Engineer: The target is a WYL domain-containing protein from Spirosoma.

Target sequence: MNTTQPDSVWSIIDSAITTQRVIQIKQNKSWRTLEPYQFGFPKEGRKQLTIYGYYLDIVPDADTPSRWQLVELENVEEIELTNYWFQPRADYTGQTDLMQTIFCQLTAQKKRRKKRLNKPDIIPYSPN

Starting nanobody sequence: EVQLQASGGGLVQPGGSLRLSCAASGIIFSLLTMSWYRQAPGKQREVVATINRFGKTSYQDSVEGRFTISRDMAKNTVYLQMNSLKPEDTAVYFCNALLPTEPDYNYWGQGTQVTVSS

In silico complex, binder last:
């Protein structure tokens, strides 16, 4: 759902972080697509509602060497939850060095877990 | 094998128009973010316009309002309509295909020259 109301923006971001869904945000006539990880106020700069997230639609270059970005939520024209879910990136450790106040955040990915063998089964044979 | 075939460049007078095309093969087009980049002599390559798999677009400030990125899903082709061309738009233009969930998987087409001069 597209919305520019502050409560709706907050609710969409909270839902996206909680359910690990990719979002799209339009600001300054341009769309940005990202995996949102933390939502709050940054440690430095203006006290502006901000997402710490991972941009999906760019190729890193010398001017923008990282896809990890702070996205200030000033003048949000539209915001959308997509039907695409993501798993936390391996280099996300729950770091809070850029955020002072965090209203919602993803839990860092834990060590690899043993694969469940009996779920969900389209396996053509029975385990003995 | 992924292939990107860019075309449509040429010589045009200031104020003129050109339409660039980039046809993609060897990859599922509906999963891609497609972008146009340009590189002028002695300058770094820069992104000009982007259209993602949801049809959402993004433009460099200097071309916003003059350039339009679009795509034809049936032809696996992305377009850049360039209007009100200026001498500073002179560059080699490249298309790029990016798989957004796997950012190391991106591909470049050969460039096409756009020259805006009297």
């Amino acid at each position: 759902m597209n919305t520019t109301q502050p409560d709706s923006v907050w609710s969409i971001i909270d839902s996206a972080i909680t359910t690990q869904r990719v979002i799209q945000i339009k600001q300054n006539k341009s769309w940005r697509t990202l995996e949102p990880y933390q939502f709050g106020f940054p440690k430095e700069g203006r006290k502006q509602l901000t997402i710490y997230g991972y941009y999906l639609d760019i190729v890193p270059d010398a001017d923008t060497p990282s896809r990890w970005q702070l996205v200030e939520l000033e003048n949000v024209e539209e915001i959308e939850l997509t039907n695409y879910w993501f798993q936390p990136r391996a280099d996300y450790t729950g770091q809070t060095d850029l955020m002072q106040t965090i209203f919602c955040q993803l839990t860092a990915q834990k060590k690899r877990r043993k694969k469940r063998l009996n779920k969900p089964d389209i396996i053509p044979y029975s385990p003995n | 094998e992924v292939q990107l075939q860019a075309s449509g460049g040429g010589l045009v007078q200031p104020g003129g128009s050109l339409r660039l095309s980039c046809a993609a093969s060897g990859i599922i087009f509906s999963l891609l973010t497609m972008s146009w980049y340009r590189q002028a002599p002695g300058k770094q390559r820069e992104v000009v316009a982007t259209i993602n798999r949801f049809g959402k677009t993004s433009y460099q400030d200097s071309v916003e309002g003059r350039f339009t990125i679009s795509r034809d899903m049936a032809k696996n082709t992305v377009y850049l309509q360039m209007n009100s061309l200026k001498p500073e738009d002179t560059a080699v233009y490249f298309c790029n295909a990016l798989l957004p969930t796997e950012p190391d998987y991106n591909y470049w087409g050969q460039g096409t020259q756009v020259t805006v001069s009297s």

All structures and binding outcomes here are computed predictions, not measurements.

What's the verdict on Asn52Arg, Lys56Glu and Thr57Arg together in the binder's CDR2?

Analyst: Unfavourable, with far weaker predicted binding than the starting design, our baseline. Binder Asn52 hydrogen-bonds to target Thr33 and Asp57, Lys56 forms a salt bridge with target Glu80, and Thr57 pairs backbone to backbone with target Trp31. The candidate has no reliable bound structure. Glutamate may repel Glu80, but that effect isn't isolated.

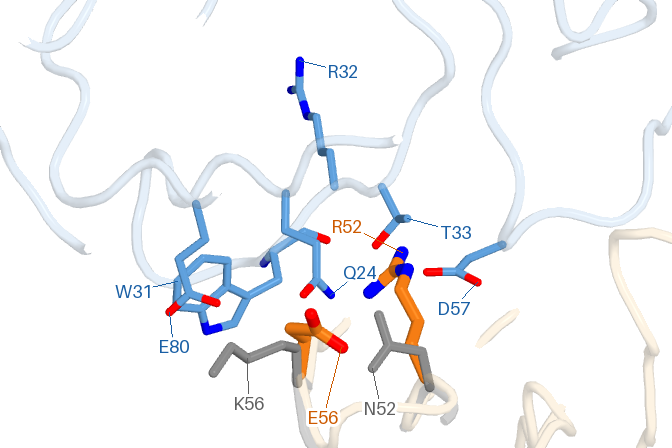
Asn52Arg and Lys56Glu overlaid on the baseline pose near target Trp31, Thr33, Asp57 and Glu80, with old side chains gray, new ones orange and target residues blue. Dashes in these pictures mark polar contacts in a single prediction; the text counts only contacts that most of the models share.

Engineer: Where does Ser58Ala land relative to the baseline?

Analyst: Far below it in predicted binding. Ser58 in CDR2 rests against target Ser30, and with alanine the binder can't be placed confidently. Only a hydroxyl is removed, which suggests that this small polar group matters.

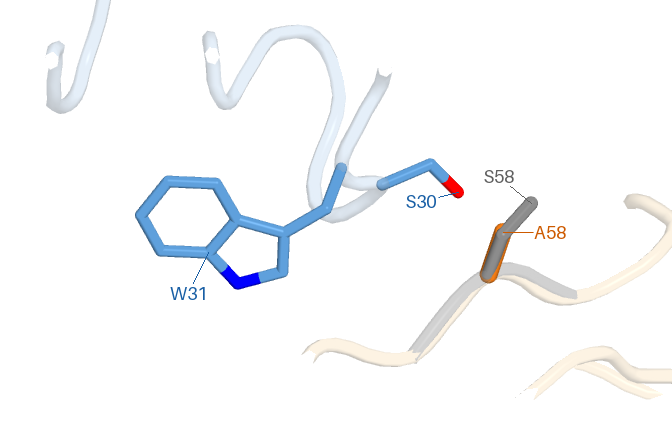
Ser58Ala overlaid on the baseline pose beside target Ser30 and Trp31.

Engineer: Will the target be bound less tightly after Thr33His, Asn52Ile and Ser58Arg?

Analyst: Yes, far less tightly, by prediction. The binder's Thr33, in CDR1, and Asn52 both hydrogen-bond to target Asp57, while Ser58 meets target Ser30. No dependable complex emerges, perhaps because three compact polar residues give way to bulkier ones.

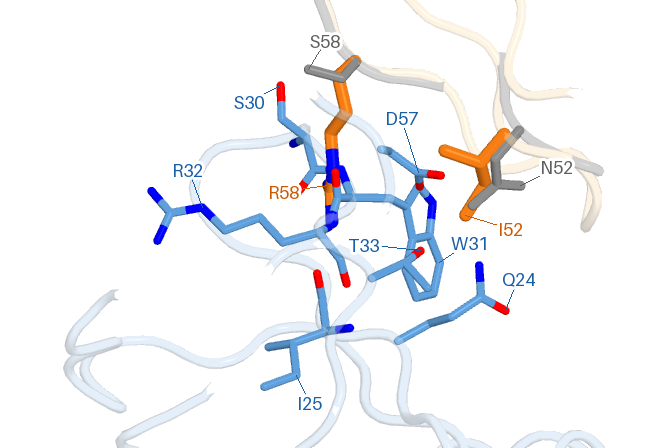
Ser58Arg and Asn52Ile overlaid on the baseline pose near target Ser30, Trp31, Thr33 and Asp57.

Engineer: Could Phe54Val, Tyr59Arg and Asn96Ser boost affinity?

Analyst: No, they're expected to reduce it sharply. In CDR2, Phe54 lies against target Gln24, Thr82 and Tyr84, and Tyr59 makes a backbone hydrogen bond to target Ser30. Asn96 in CDR3 only grazes target Val59. The candidate's placement is uncertain, and no single swap can be blamed.

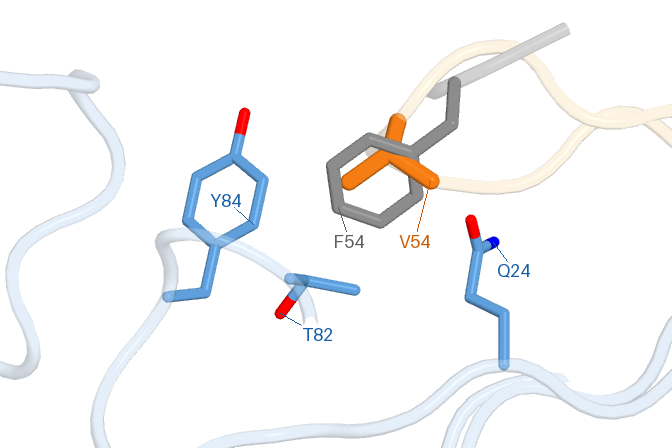
Phe54Val beside target Gln24, Thr82 and Tyr84.

Engineer: What's the verdict on Leu98Val?

Analyst: Unfavourable, with much weaker computed binding. Leu98 in CDR3 nestles against target Asp57, Ile58 and Val59, and valine yields no convincing complex. It is still hydrophobic but one carbon shorter, so it may not reach that loop.

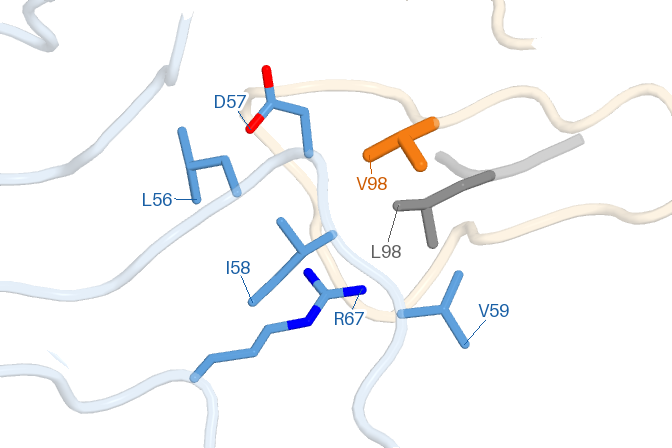
Leu98Val near target Asp57, Ile58 and Val59.

Engineer: Where does Phe54Asp land against the baseline?

Analyst: Far above it in predicted binding. Where phenylalanine only offered packing, aspartate hydrogen-bonds to target Gln24 and Tyr84 and still rests against Tyr84. Their amide and hydroxyl groups plausibly suit a short hydrogen-bond acceptor.

Elsewhere, binder Pro103 gains a backbone hydrogen bond to target Arg67, Asp104 forms a salt bridge with that arginine, and framework Trp108 meets target Val59. Binder Asn52 lets go of target Asp57, and Pro100 of target Leu56. The benefit may therefore extend beyond the swapped position. This candidate becomes the baseline.

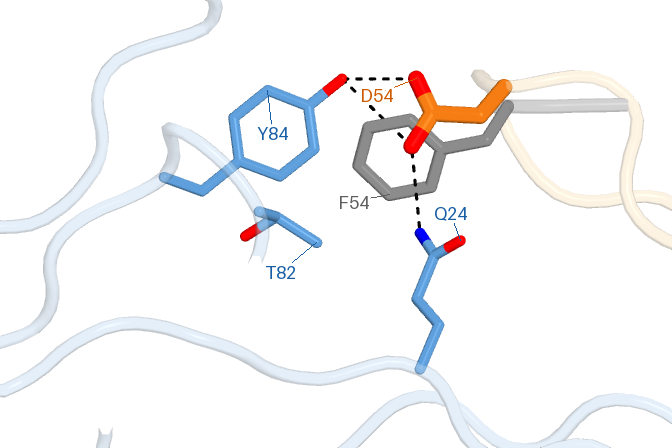
Phe54Asp beside target Gln24, Thr82 and Tyr84.

Engineer: Will the target be held less tightly after Asp104Gly?

Analyst: Yes, much less tightly in the model. Glycine removes the CDR3 carboxylate that pairs with target Arg67, and no clear binding mode remains. Losing the salt bridge is a likely cause, though a floppier loop could contribute.

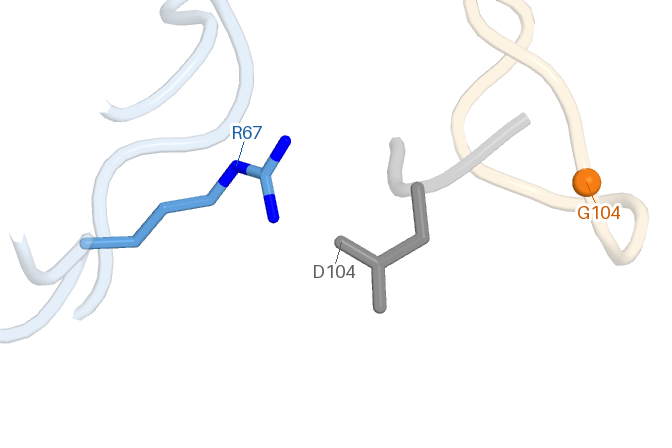
Asp104Gly overlaid on the baseline pose beside target Arg67.

Engineer: Could Lys56Met strengthen binding?

Analyst: No, it's predicted to weaken it greatly. Binder Lys56 lies along target Gln24 and Trp31 and pairs its charge with Glu80. Methionine has similar length, yet gives no trustworthy complex, which points to the positive charge as important.

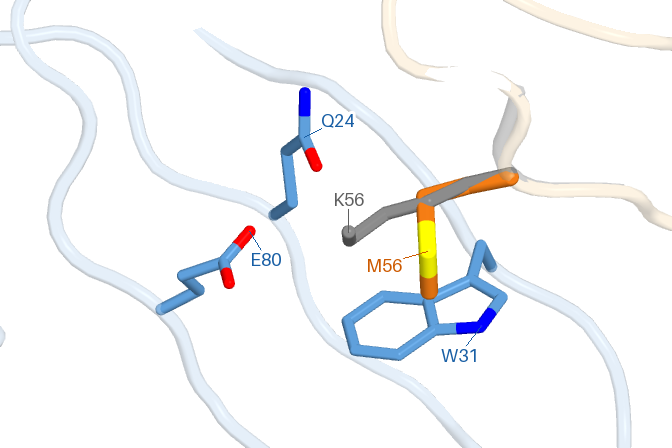
Lys56Met overlaid on the baseline pose near target Gln24, Trp31 and Glu80.

Engineer: What's the verdict on Leu98Tyr?

Analyst: Unfavourable: predicted binding falls steeply. In this baseline, binder Leu98 contacts target Asp57 and Ile58, and tyrosine leaves the placement unresolved. Its ring may be too bulky. Taken with valine's result, that suggests a narrow size preference.

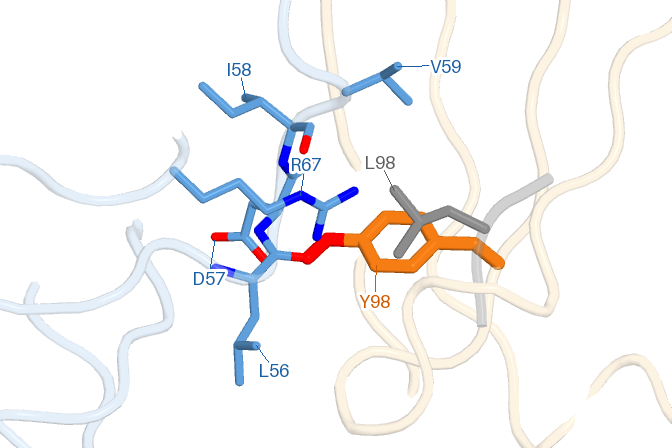
Leu98Tyr near target Asp57, Ile58 and Val59.

Engineer: Where does the candidate with Leu98Arg, Thr101Pro and Asp104His land?

Analyst: Far below the baseline, as computed. These CDR3 swaps put a charge beside target Ile58, constrain the backbone where Thr101 skims target Arg89, and remove the acid facing target Arg67. Any could hurt, and there's no reliable structure to distinguish them.

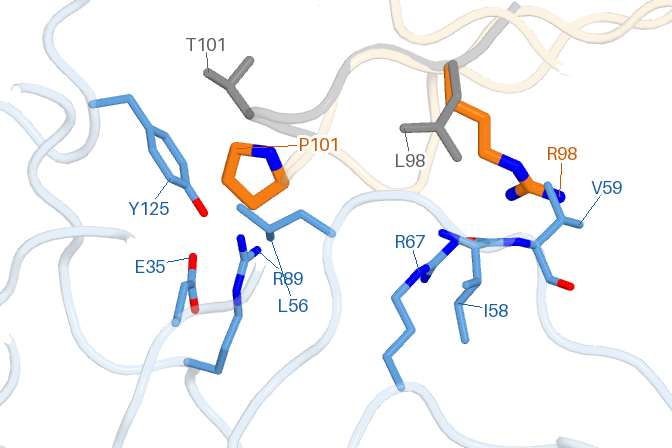
Thr101Pro and Leu98Arg overlaid on the baseline pose near target Ile58, Val59, Arg67 and Arg89.

Engineer: Will Asn96Tyr loosen the binder's hold?

Analyst: Yes, the predicted hold is far looser. Binder Asn96 only brushes target Val59, and the candidate can't be positioned with confidence, so the contacts don't explain a loss this large.

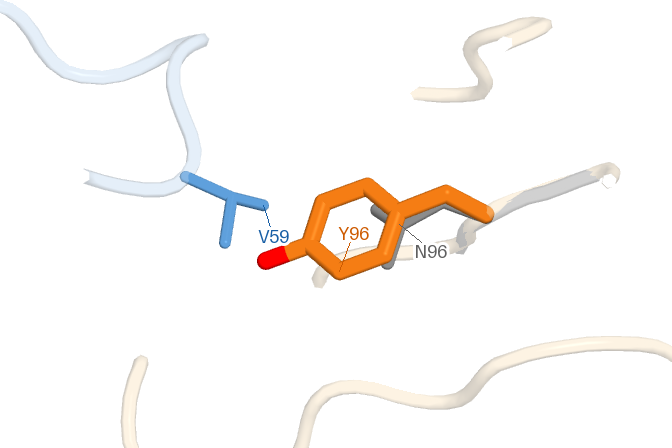
Asn96Tyr overlaid on the baseline pose beside target Val59.

Engineer: Could Asn52Phe, Asp54Ser and Pro103Ala raise affinity?

Analyst: No, expected affinity drops heavily. Binder Asn52 hydrogen-bonds to target Thr33, Asp54 to target Gln24 and Tyr84, and Pro103 through the backbone to target Arg67. No credible complex appears. Phenylalanine lacks asparagine's polar group, serine may fall short and alanine may relax the loop, but their effects can't be separated.

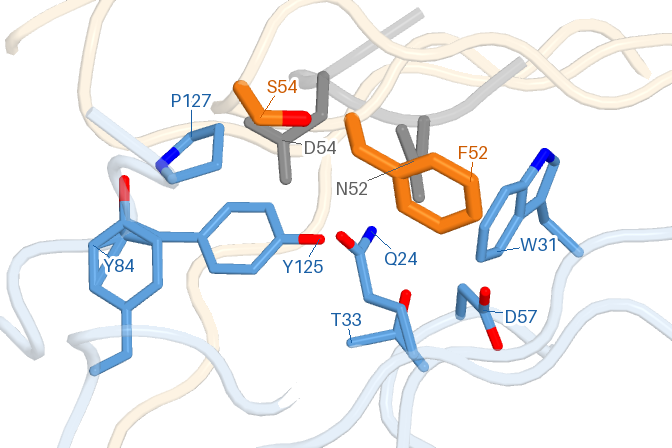
Asn52Phe and Asp54Ser near target Gln24, Thr33, Asp57 and Tyr84.

Engineer: What's the verdict on Arg53Leu, Leu98Phe and Asp104His?

Analyst: Unfavourable, with far weaker modelled binding. Arg53 in CDR2 leans on target Tyr84, Leu98 on target Asp57 and Ile58, and Asp104 pairs with target Arg67. The new contacts are uncertain, but a ring at 98 and a lost acid at 104 both echo damaging single swaps.

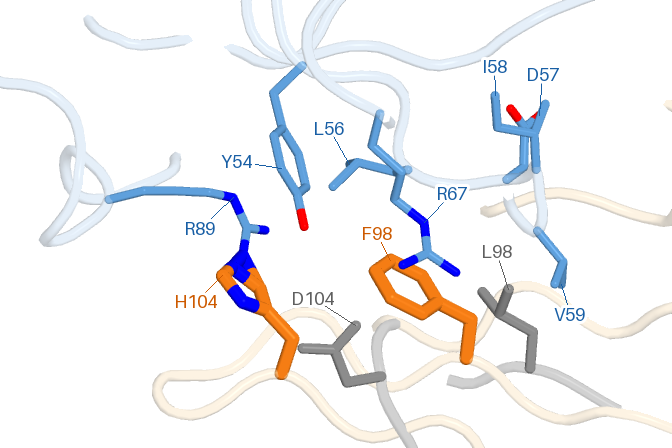
Leu98Phe and Asp104His near target Asp57, Ile58, Val59 and Arg67.

Engineer: Where does Asp54Glu land relative to the baseline?

Analyst: Below it in predicted binding. Glutamate keeps the hydrogen bonds to target Gln24 and Tyr84 but loses aspartate's close packing against Tyr84. Since the charge is the same, the extra carbon probably worsens the fit. Asp54 stays.

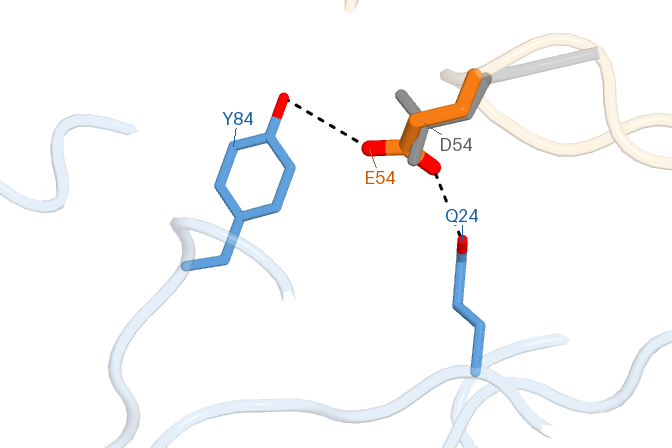
Asp54Glu beside target Gln24 and Tyr84.

Engineer: Will the target be bound less tightly after Tyr59Met, Leu98Ile and Tyr105Lys?

Analyst: No, more tightly, according to the prediction. Binder Met59 keeps the backbone hydrogen bond to target Ser30. Where Leu98 met target Asp57 and Ile58, isoleucine meets Ile58 and Val59. Position 105 in CDR3 has no lasting target contact before or after, and binder Thr33 loses its hydrogen bond and packing with target Asp57.

Isoleucine keeps leucine's size with different branching, which may suit that hydrophobic pair, but no swap can be credited alone. All three enter the baseline.

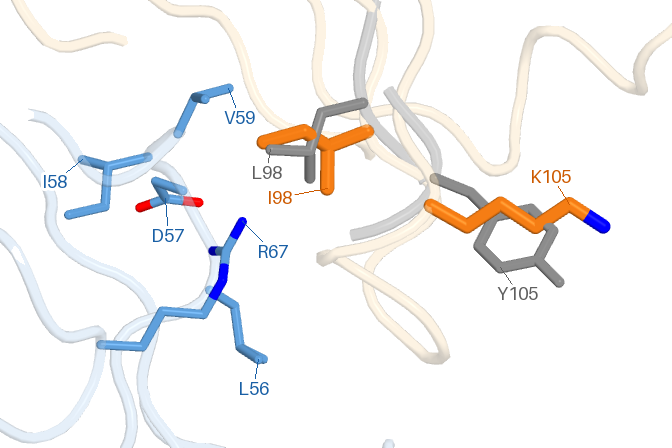
Leu98Ile and Tyr105Lys shown with target Asp57, Ile58, Val59 and Arg67.

Engineer: Could Asp54Phe, Met59Tyr and Pro103Gly boost binding?

Analyst: No, they're predicted to reduce it severely, and the bound arrangement becomes unclear. Phenylalanine can't make Asp54's hydrogen bonds to target Gln24 and Tyr84, and glycine removes the proline ring resting on target Arg67. Both are plausible causes, whereas Tyr59 supports the backbone bond to target Ser30 in earlier baselines.

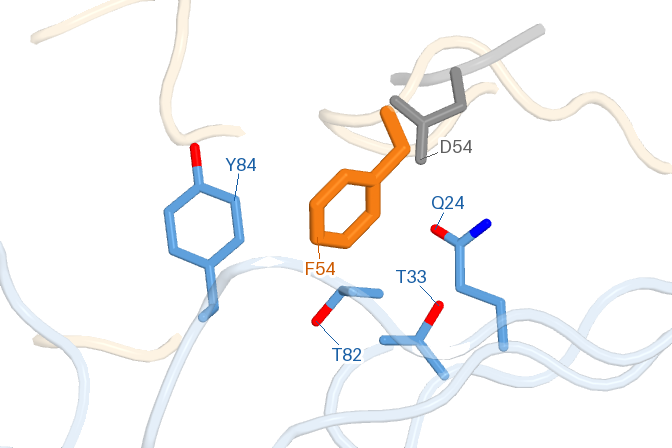
Asp54Phe near target Gln24, Thr33, Thr82 and Tyr84.

Engineer: What's the verdict on Asp54Lys, Asn96Ser and Asp104Gly?

Analyst: Unfavourable, with much weaker predicted binding and no well-defined complex. The swaps reverse the charge facing target Gln24 and Tyr84, alter a marginal contact with target Val59, and remove the partner of target Arg67. Asp104Gly is very damaging alone, so it could be enough here.

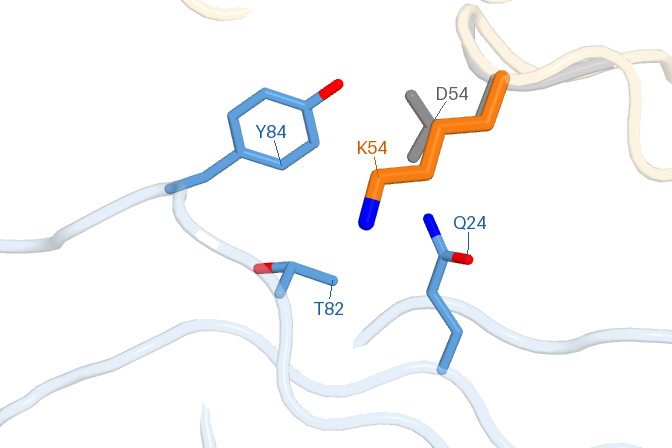
Asp54Lys overlaid on the baseline pose near target Gln24, Thr82 and Tyr84.

Engineer: Which design comes out best overall?

Analyst: The one carrying Phe54Asp, Tyr59Met, Leu98Ile and Tyr105Lys. It's predicted to bind far better than the start, with a confidently modelled interface.

Final sequence: EVQLQASGGGLVQPGGSLRLSCAASGIIFSLLTMSWYRQAPGKQREVVATINRDGKTSMQDSVEGRFTISRDMAKNTVYLQMNSLKPEDTAVYFCNAILPTEPDKNYWGQGTQVTVSS

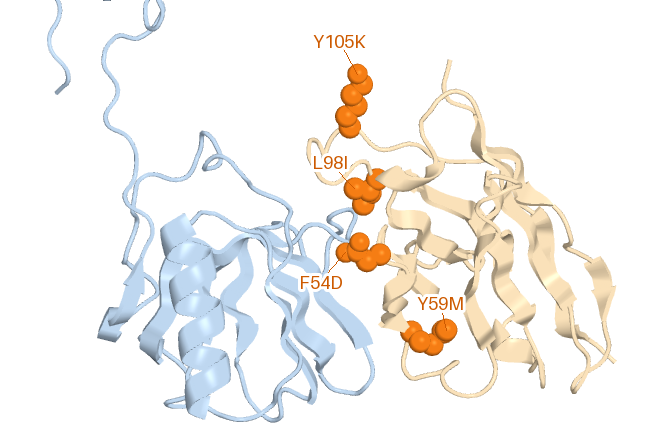
The whole final complex, with the target pale blue, the binder pale orange and side chains that differ from the start as orange spheres.

Engineer: What does this target want from a binder?

Analyst: The predictions favour a largely polar CDR2 set against the target's strands. That means a short acid at binder position 54 for target Gln24 and Tyr84, a positive Lys56 for target Glu80, and a small hydroxyl at Ser58, which hydrogen-bonds to target Ser30 in the final design. Binder Thr57 and Met59 add backbone bonds to target Trp31 and Ser30. Binder Asn52 bonds to target Thr33 and Arg53 rests on target Tyr84, though neither is swapped alone.

In CDR3, they favour a leucine-sized aliphatic residue at 98, with isoleucine meeting target Ile58 and Val59 in the best design, plus Pro103 and an acidic Asp104 for target Arg67. The binder's framework helps too: Tyr37 and Trp108 both contact target Val59, and Tyr37 hydrogen-bonds to its backbone.

The predictions argue against removing the binder's charge at 56 or 104, dropping the hydroxyl at 58, lengthening the acid at 54, putting a smaller or aromatic residue at 98, or placing tyrosine at 96.